# Designing a minibinder against a bacterial CMP deaminase

The target is a bacterial CMP deaminase, an enzyme that removes an amino group from a cytosine nucleotide. The site spans its N-terminal helix, a nearby strand with flanking loops, and part of another helix.

Target sequence: MSKWHQRYIDLAHTVASWSKDPSTKVGAVIVSPNREVLSTGYNGFPRGMIDRPDWYADREFKHKHVVHAEANAILNAARYGVRLQGCTLYVTHPPCPSCARTIAQAGIEFVVYDIPTDEGFKERWPLQTMKEAFTLYNLQTSELTPLSL

The starting binder has 67 residues, with an N-terminal loop and two helices: GRLFLEFEAGPEDEEELREAARRFFEAMRDDDGDEEEAERALRELLRAMRKAHRRWQARRRRRRRRR

Predicted starting complex, target first:
Amino acid sequence: MSKWHQRYIDLAHTVASWSKDPSTKVGAVIVSPNREVLSTGYNGFPRGMIDRPDWYADREFKHKHVVHAEANAILNAARYGVRLQGCTLYVTHPPCPSCARTIAQAGIEFVVYDIPTDEGFKERWPLQTMKEAFTLYNLQTSELTPLSL
Amino acid sequence: GRLFLEFEAGPEDEEELREAARRFFEAMRDDDGDEEEAERALRELLRAMRKAHRRWQARRRRRRRRR
């Protein structure tokens, strides 16, 4: 495993910690071909929406209104007028197919994702279906293997 | 390089973030670079990011209380 990738994933985890989602905190960073971080994003309600804790605690309401970290990172770059062609997106969770389509449309070429340490993740999440989407959309992806201490 | 966050840091925090980001990006540009320097620069950047976010949240909470 490359220490390069781990360092950017560490940044993404710090970004994830800013999420107000009580159950799933996702963070993303977008890195230029020159290895500069161009943008960050974490999952949360759209800008301007009140971050009420009871709305985040209401699972149905939250899922309807939350913006994913990947989308937020891409749109944050757009707000600053930053081009993402050829960039790498680092994210703390595997992107869902919807986010994978958005990533591809942004011109991002590479995705490096971490695997949550949640005990039930592999059983609950359709990781194989997600990987199939990555292939269909011609995204070059890498799964980050955690380093042992 | 610039680090574009989803929140607007205060002036003092923005300067600290810019310097920490510069050191980290400089350390990452060298393929054969000093691993210890890259790790140190990363730790400083992470610390600066967490500090800036805490201070932003505090400013945001004060404004909400006044309403």

All structures and effects on binding here are computed estimates, not measurements. Each variant is compared with the parent, the best design so far.

## The binder's loop and second helix

Predict the consequence of p.Leu5Ile/p.Glu6Asp/p.Glu35Leu/p.Met49Phe for target engagement. Probably much weaker engagement. The variant has no reliable pose. In the parent, Leu5 and Met49 both touch target Trp18, so reshaping them may disturb a shared patch, but no single mutation can be blamed.

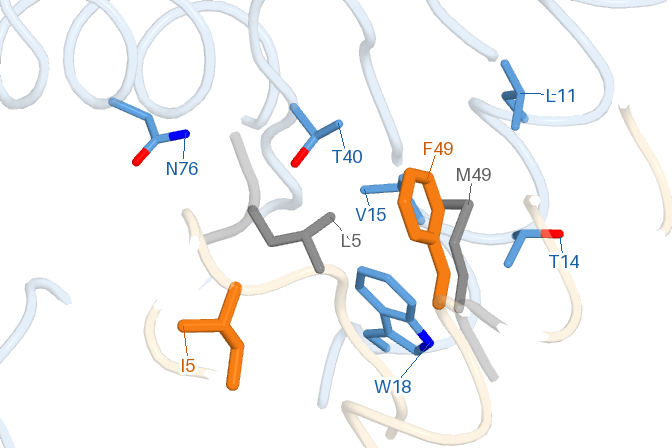
Mutations p.Met49Phe and p.Leu5Ile, overlaid on the parent's pose near target Leu11, Thr14 and Trp18, with old side chains gray, new ones orange and target residues blue. Each close-up shows one of several predicted models, with close polar atoms joined by dashes; the text goes by what most predictions agree on, which may be fewer bonds.

Say we engineer p.Glu35Phe/p.Leu46Ile/p.Arg60Gln into the binder. Gain, loss, or no real change in binding? A predicted loss. Binder Phe35 settles against target Lys3 and Arg7, and Gln60 removes a like charge near target Lys20. However, Ile46 keeps only target Thr14, whereas leucine also reached Leu11. That lost packing may contribute.

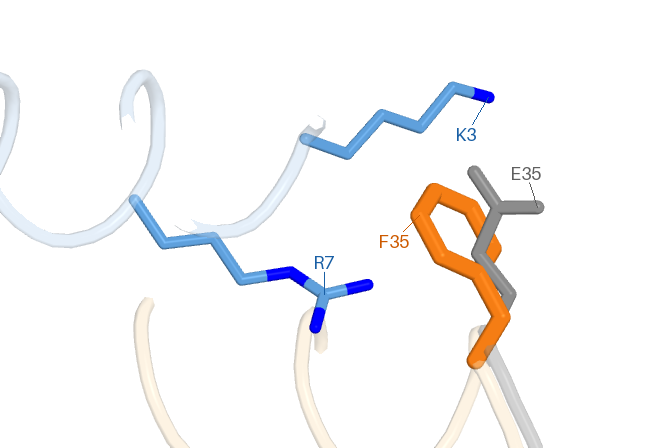
Mutation p.Glu35Phe beside target Lys3 and Arg7.

Hypothetically, would p.Phe7Arg/p.Glu39Ile/p.Leu45Ala/p.Arg64Lys make binding worse or better? Far worse, by prediction. No dependable pose emerges. The binder gives up the Phe7 ring that lay against target Trp18 and the Glu39 charge that paired with target Arg7. Either could matter.

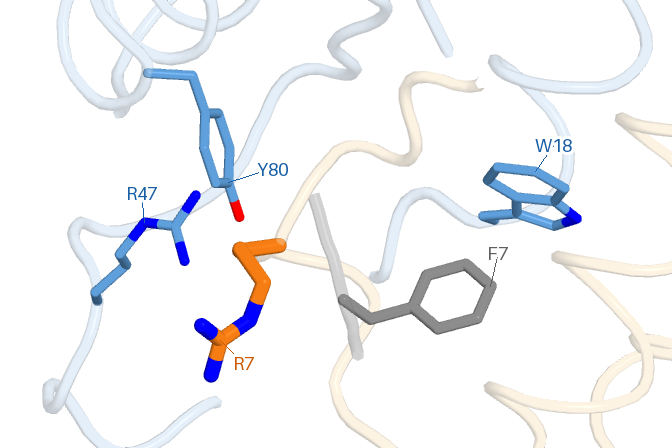
Mutation p.Phe7Arg with target Trp18, Arg47 and Tyr80.

## Along the target's N-terminal helix

Predict the consequence of p.Glu39Gln alone. Probably weaker engagement. The binder's salt bridge to target Arg7 dwindles to a glancing contact, and a new hydrogen bond from binder Arg50 to target Thr14 does not compensate. Glutamine is about the size of glutamate, which suggests that the charge is what counts.

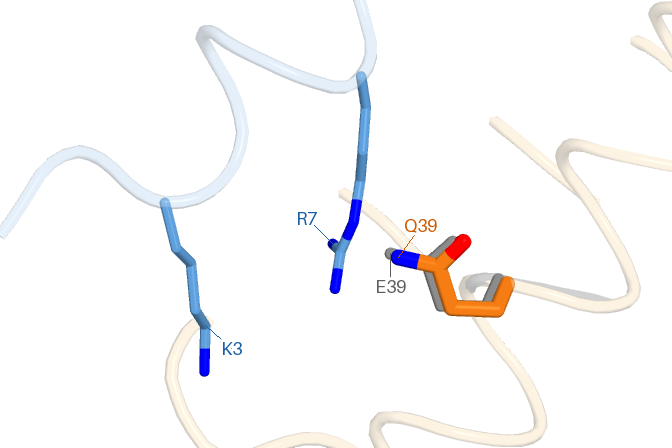
Mutation p.Glu39Gln near target Lys3 and Arg7.

Say we introduce p.Glu39Leu instead. Gain, loss, or no real change? A large predicted loss, with no trustworthy pose. Leucine offers target Arg7 neither a charge nor a hydrogen bond, which may explain why it fares worse than glutamine.

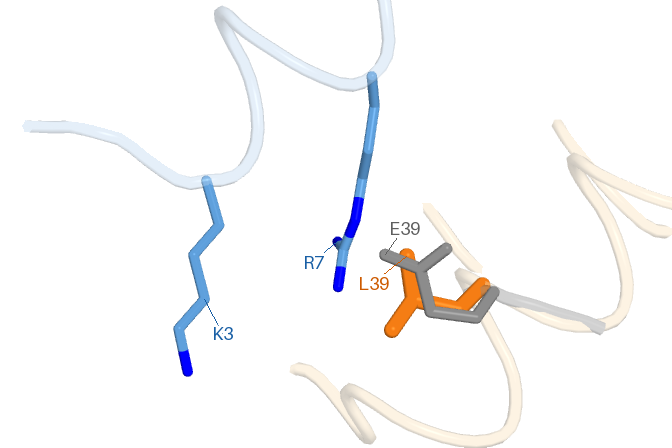
Mutation p.Glu39Leu near target Lys3 and Arg7.

Would p.Leu46Lys make binding worse or better? Better, by prediction, and this variant becomes the parent. Binder Leu46 rested on target Leu11 and Thr14, while lysine lies against target Asp10 and forms a salt bridge with it. Binder Leu42 also reaches Asp10, and the Leu5 backbone gains a hydrogen bond to target Asn76. The new charge pair seems to outweigh the lost hydrophobic packing.

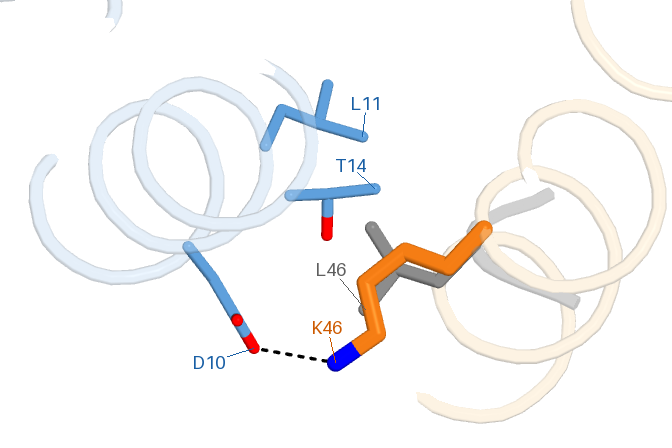
Mutation p.Leu46Lys with target Asp10, Leu11 and Thr14.

## The target's strand and its surroundings

What does p.Gly1Leu/p.Arg29Phe/p.Glu39Gln do to engagement? Probably weakens it greatly. Binder Leu1 gains packing against target Glu36, but position 29 loses a backbone hydrogen bond with target Arg35, and position 39 loses its salt bridge to target Arg7. Since p.Glu39Gln was unfavorable alone, it plausibly explains part of the decline.

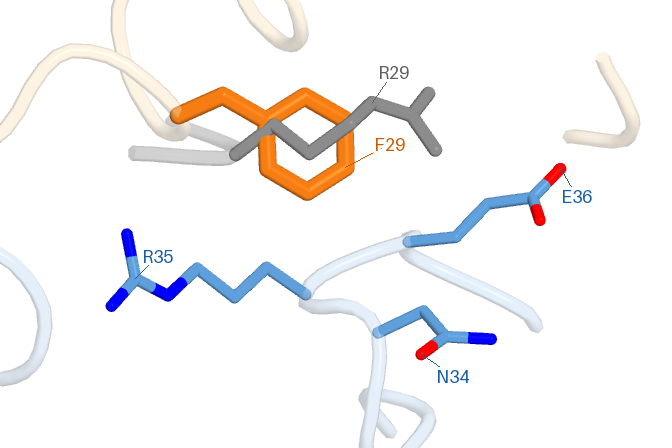
Mutation p.Arg29Phe beside target Asn34, Arg35 and Glu36.

Say we engineer in p.Phe4Tyr. Gain, loss, or no real change? No real change is predicted, so the parent stays. Binder Tyr4 loses packing on target Leu38 but still touches target Tyr80 and Val82 and keeps the backbone hydrogen bonds with target Thr40 and Asn76. Those bonds may matter more than the exact ring.

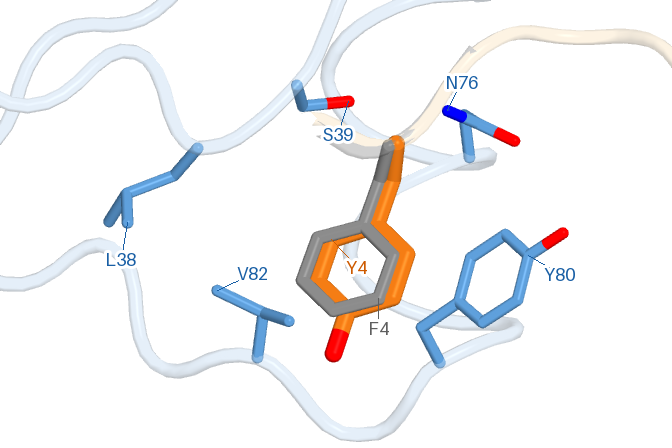
Mutation p.Phe4Tyr among target Leu38, Asn76, Tyr80 and Val82.

## The face of the target's N-terminal helix

Hypothetically, would p.Phe24Val make binding worse or better? Much worse, by prediction. Phe24, in the binder's first helix, rests on target Tyr8 and Leu11, while valine makes no lasting contact. The binder's loop also loses packing on target Trp18, Leu38 and Asn76. Valine is probably too short to fill this hydrophobic space, and the gap may unsettle the wider interface.

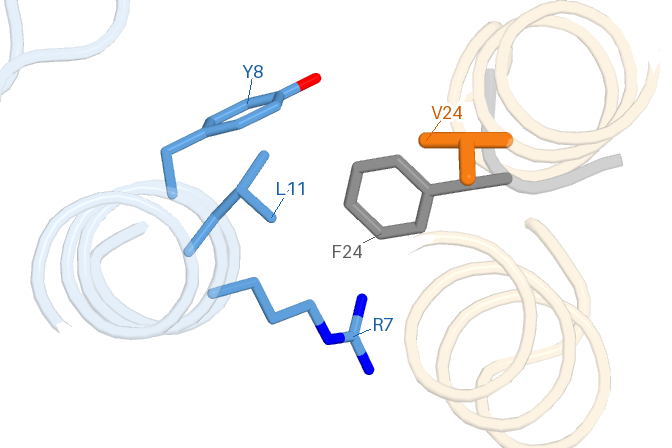
Mutation p.Phe24Val facing target Arg7, Tyr8 and Leu11.

Predict the consequence of p.Leu5Thr/p.Leu42Phe/p.Lys46Tyr. Probably far weaker engagement. No credible pose is found. In the parent, Leu5 touches target Trp18, Leu42 fits against target Arg7, Asp10 and Leu11, and Lys46 pairs with Asp10. Reduced packing, crowding and the missing charge are all possible causes.

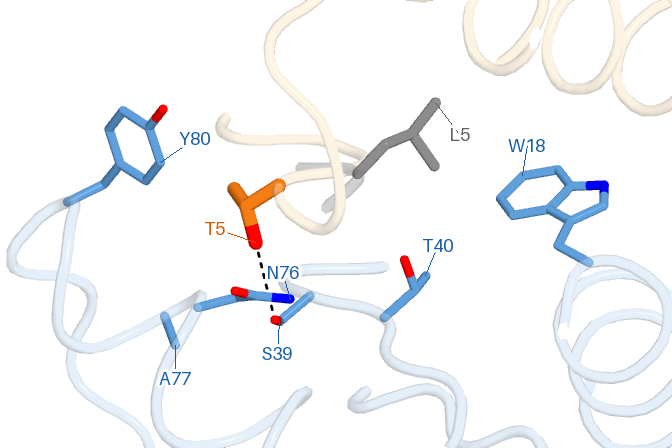
Mutation p.Leu5Thr near target Trp18, Thr40 and Asn76.

Say we introduce p.His53Met. Gain, loss, or no real change? No real change is expected, and the mutation is not kept. Methionine lies against target Trp18 as histidine did, although the binder's Leu5 backbone loses its hydrogen bond to target Asn76. Position 53 apparently does not need a ring.

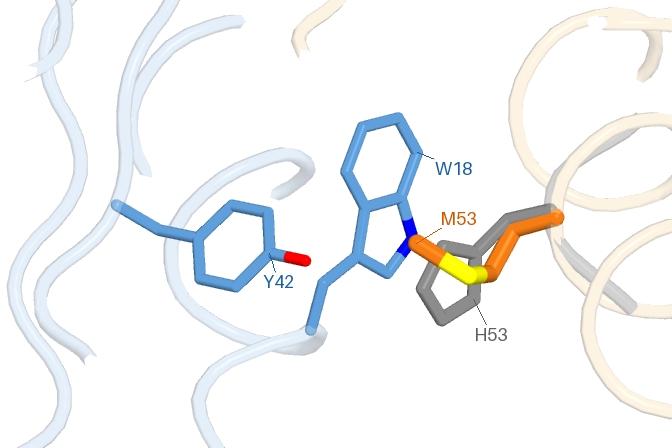
Mutation p.His53Met near target Trp18 and Tyr42.

Would p.Phe7Met/p.Glu35Asp/p.Ala38Gln/p.Arg50Lys make binding worse or better? Worse, by prediction. Locally the changes look useful: binder Asp35 adds target Arg7 to its salt bridge with Lys3, Gln38 hydrogen-bonds to Arg7, Met7 retains target Trp18, and Lys50 packs against target Thr14. Elsewhere, binder Leu5 loses target Trp18 and Asn76, and Phe24 loses target Leu11. These losses may outweigh the added polar contacts.

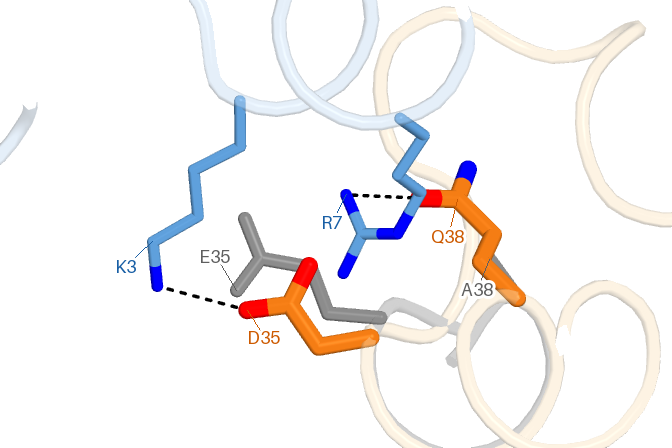
Mutations p.Glu35Asp and p.Ala38Gln beside target Lys3 and Arg7.

## The binder's loop along the target's strand

Predict the consequence of p.Glu6Asp alone. Probably no change in engagement, so the parent stays. Binder Glu6 lies against target Gly41, Tyr42, Asn72 and Asn76 and hydrogen-bonds to the Tyr42 backbone. The shorter aspartate keeps only Gly41 but forms a salt bridge with target Arg47, while binder Phe4 shifts from target Tyr80 and Val82 to Val37 and Ser39. The exchanges seem to balance.

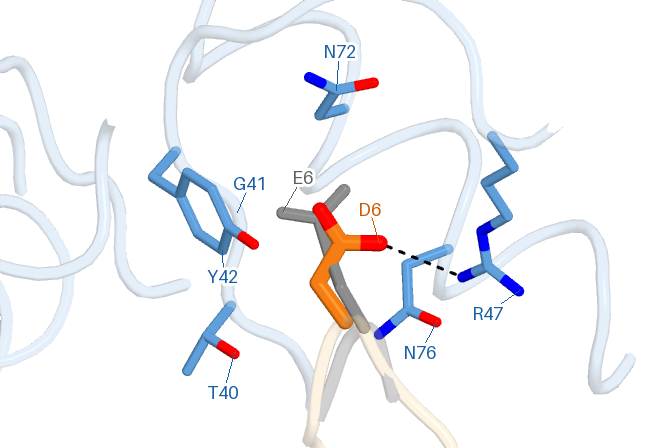
Mutation p.Glu6Asp with target Gly41, Tyr42, Arg47 and Asn76.

Say we engineer in p.Phe4His/p.Glu6Pro/p.Phe25Gly/p.Arg50Asn. Gain, loss, or no real change? A predicted gain, and all four mutations pass into the new parent. Binder His4 loses packing on target Leu38 and Val82, but keeps Tyr80 and adds a backbone-to-backbone hydrogen bond with Leu38. Pro6 gives up glutamate's hydrogen bond, nestles against target Trp18, Gly41 and Tyr42, and may stiffen the loop.

Binder Asn50 hydrogen-bonds to target Trp18, which arginine only grazed. Gly25 abandons phenylalanine's packing on target Glu36 and Val37, while binder Arg29 gains contacts with target Asn34 and Arg35. The credit cannot be assigned to any one mutation.

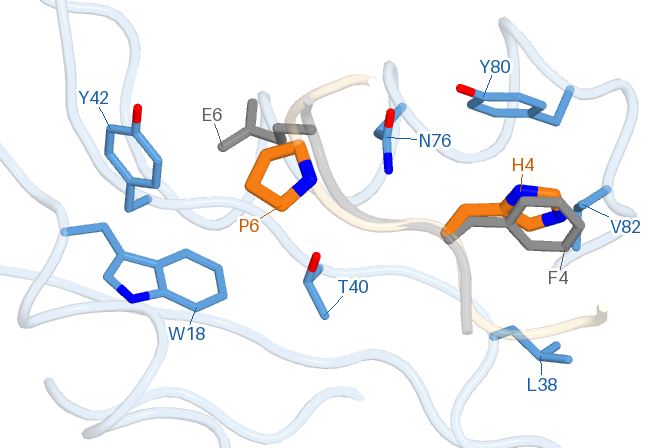
Mutations p.Phe4His and p.Glu6Pro with target Trp18, Leu38, Thr40, Tyr42 and Tyr80.

## The binder's two helices

Hypothetically, would p.Glu16Ala make binding worse or better? Neither, by prediction, and it is not kept. Neither side chain makes lasting contact with the target from this spot in the binder's first helix, which probably explains the indifference.

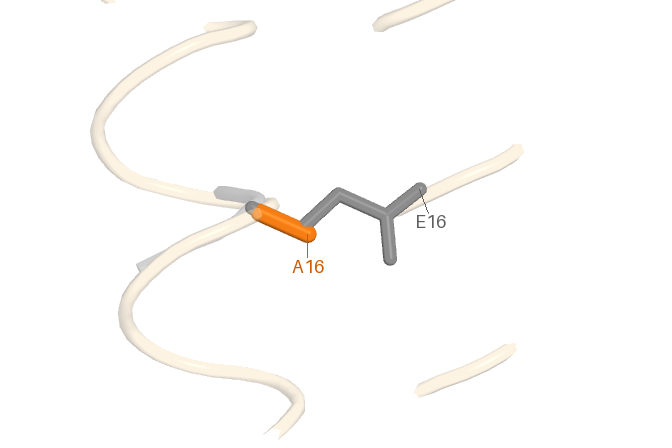
Mutation p.Glu16Ala, with no target residue close enough to draw.

Predict the consequence of p.Arg18Gln/p.Ala38Val/p.Glu39Asp. Probably stronger engagement, and all three are kept. Binder Val38 presses against target Arg7 as alanine did, with a larger side chain, and Asp39 preserves the salt bridge to it. Binder position 18 stays out of steady contact, while Pro6 additionally reaches target Thr40. A snugger fit around Arg7 is plausible, but such similar contacts do not fully explain the gain.

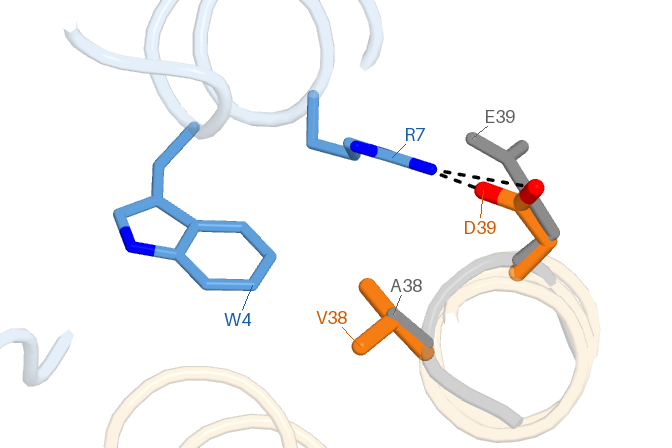
Mutations p.Ala38Val and p.Glu39Asp near target Trp4 and Arg7.

## What this target wants

That last variant is the best overall, with a confidently modelled interface and predicted binding far better than the starting binder's.

Its sequence: GRLHLPFEAGPEDEEELQEAARRFGEAMRDDDGDEEEVDRALRELKRAMNKAHRRWQARRRRRRRRR

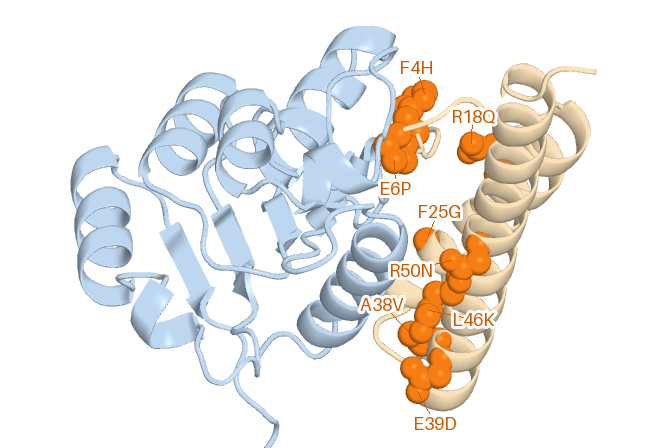
The whole final complex, with the target pale blue, the binder pale orange and side chains that differ from the start as orange spheres.

The predictions favor complementary charges along the target's N-terminal helix: an acid at binder position 39 for target Arg7, and lysine at 46 for target Asp10. They also favor a large hydrophobic side chain at binder position 24, where phenylalanine covers target Tyr8 and Leu11. Single mutations support each of these preferences.

In the best model, binder Met28, Leu42, Leu45 and Met49 extend the packing along that helix. Binder Leu5, Pro6, Phe7, Met49, Asn50 and His53 surround target Trp18, and the backbone of binder residue 4 pairs with the target's strand at Leu38 and Thr40. Positions 4, 6 and 53 accept some variety, though His4, Pro6, Val38 and Asn50 have support only in combination.

The predictions argue against neutralizing position 39, especially with a hydrophobic residue, and against shrinking Phe24 to valine. They also suggest caution with added polar contacts that come at the expense of packing on target Leu11 and Trp18 together.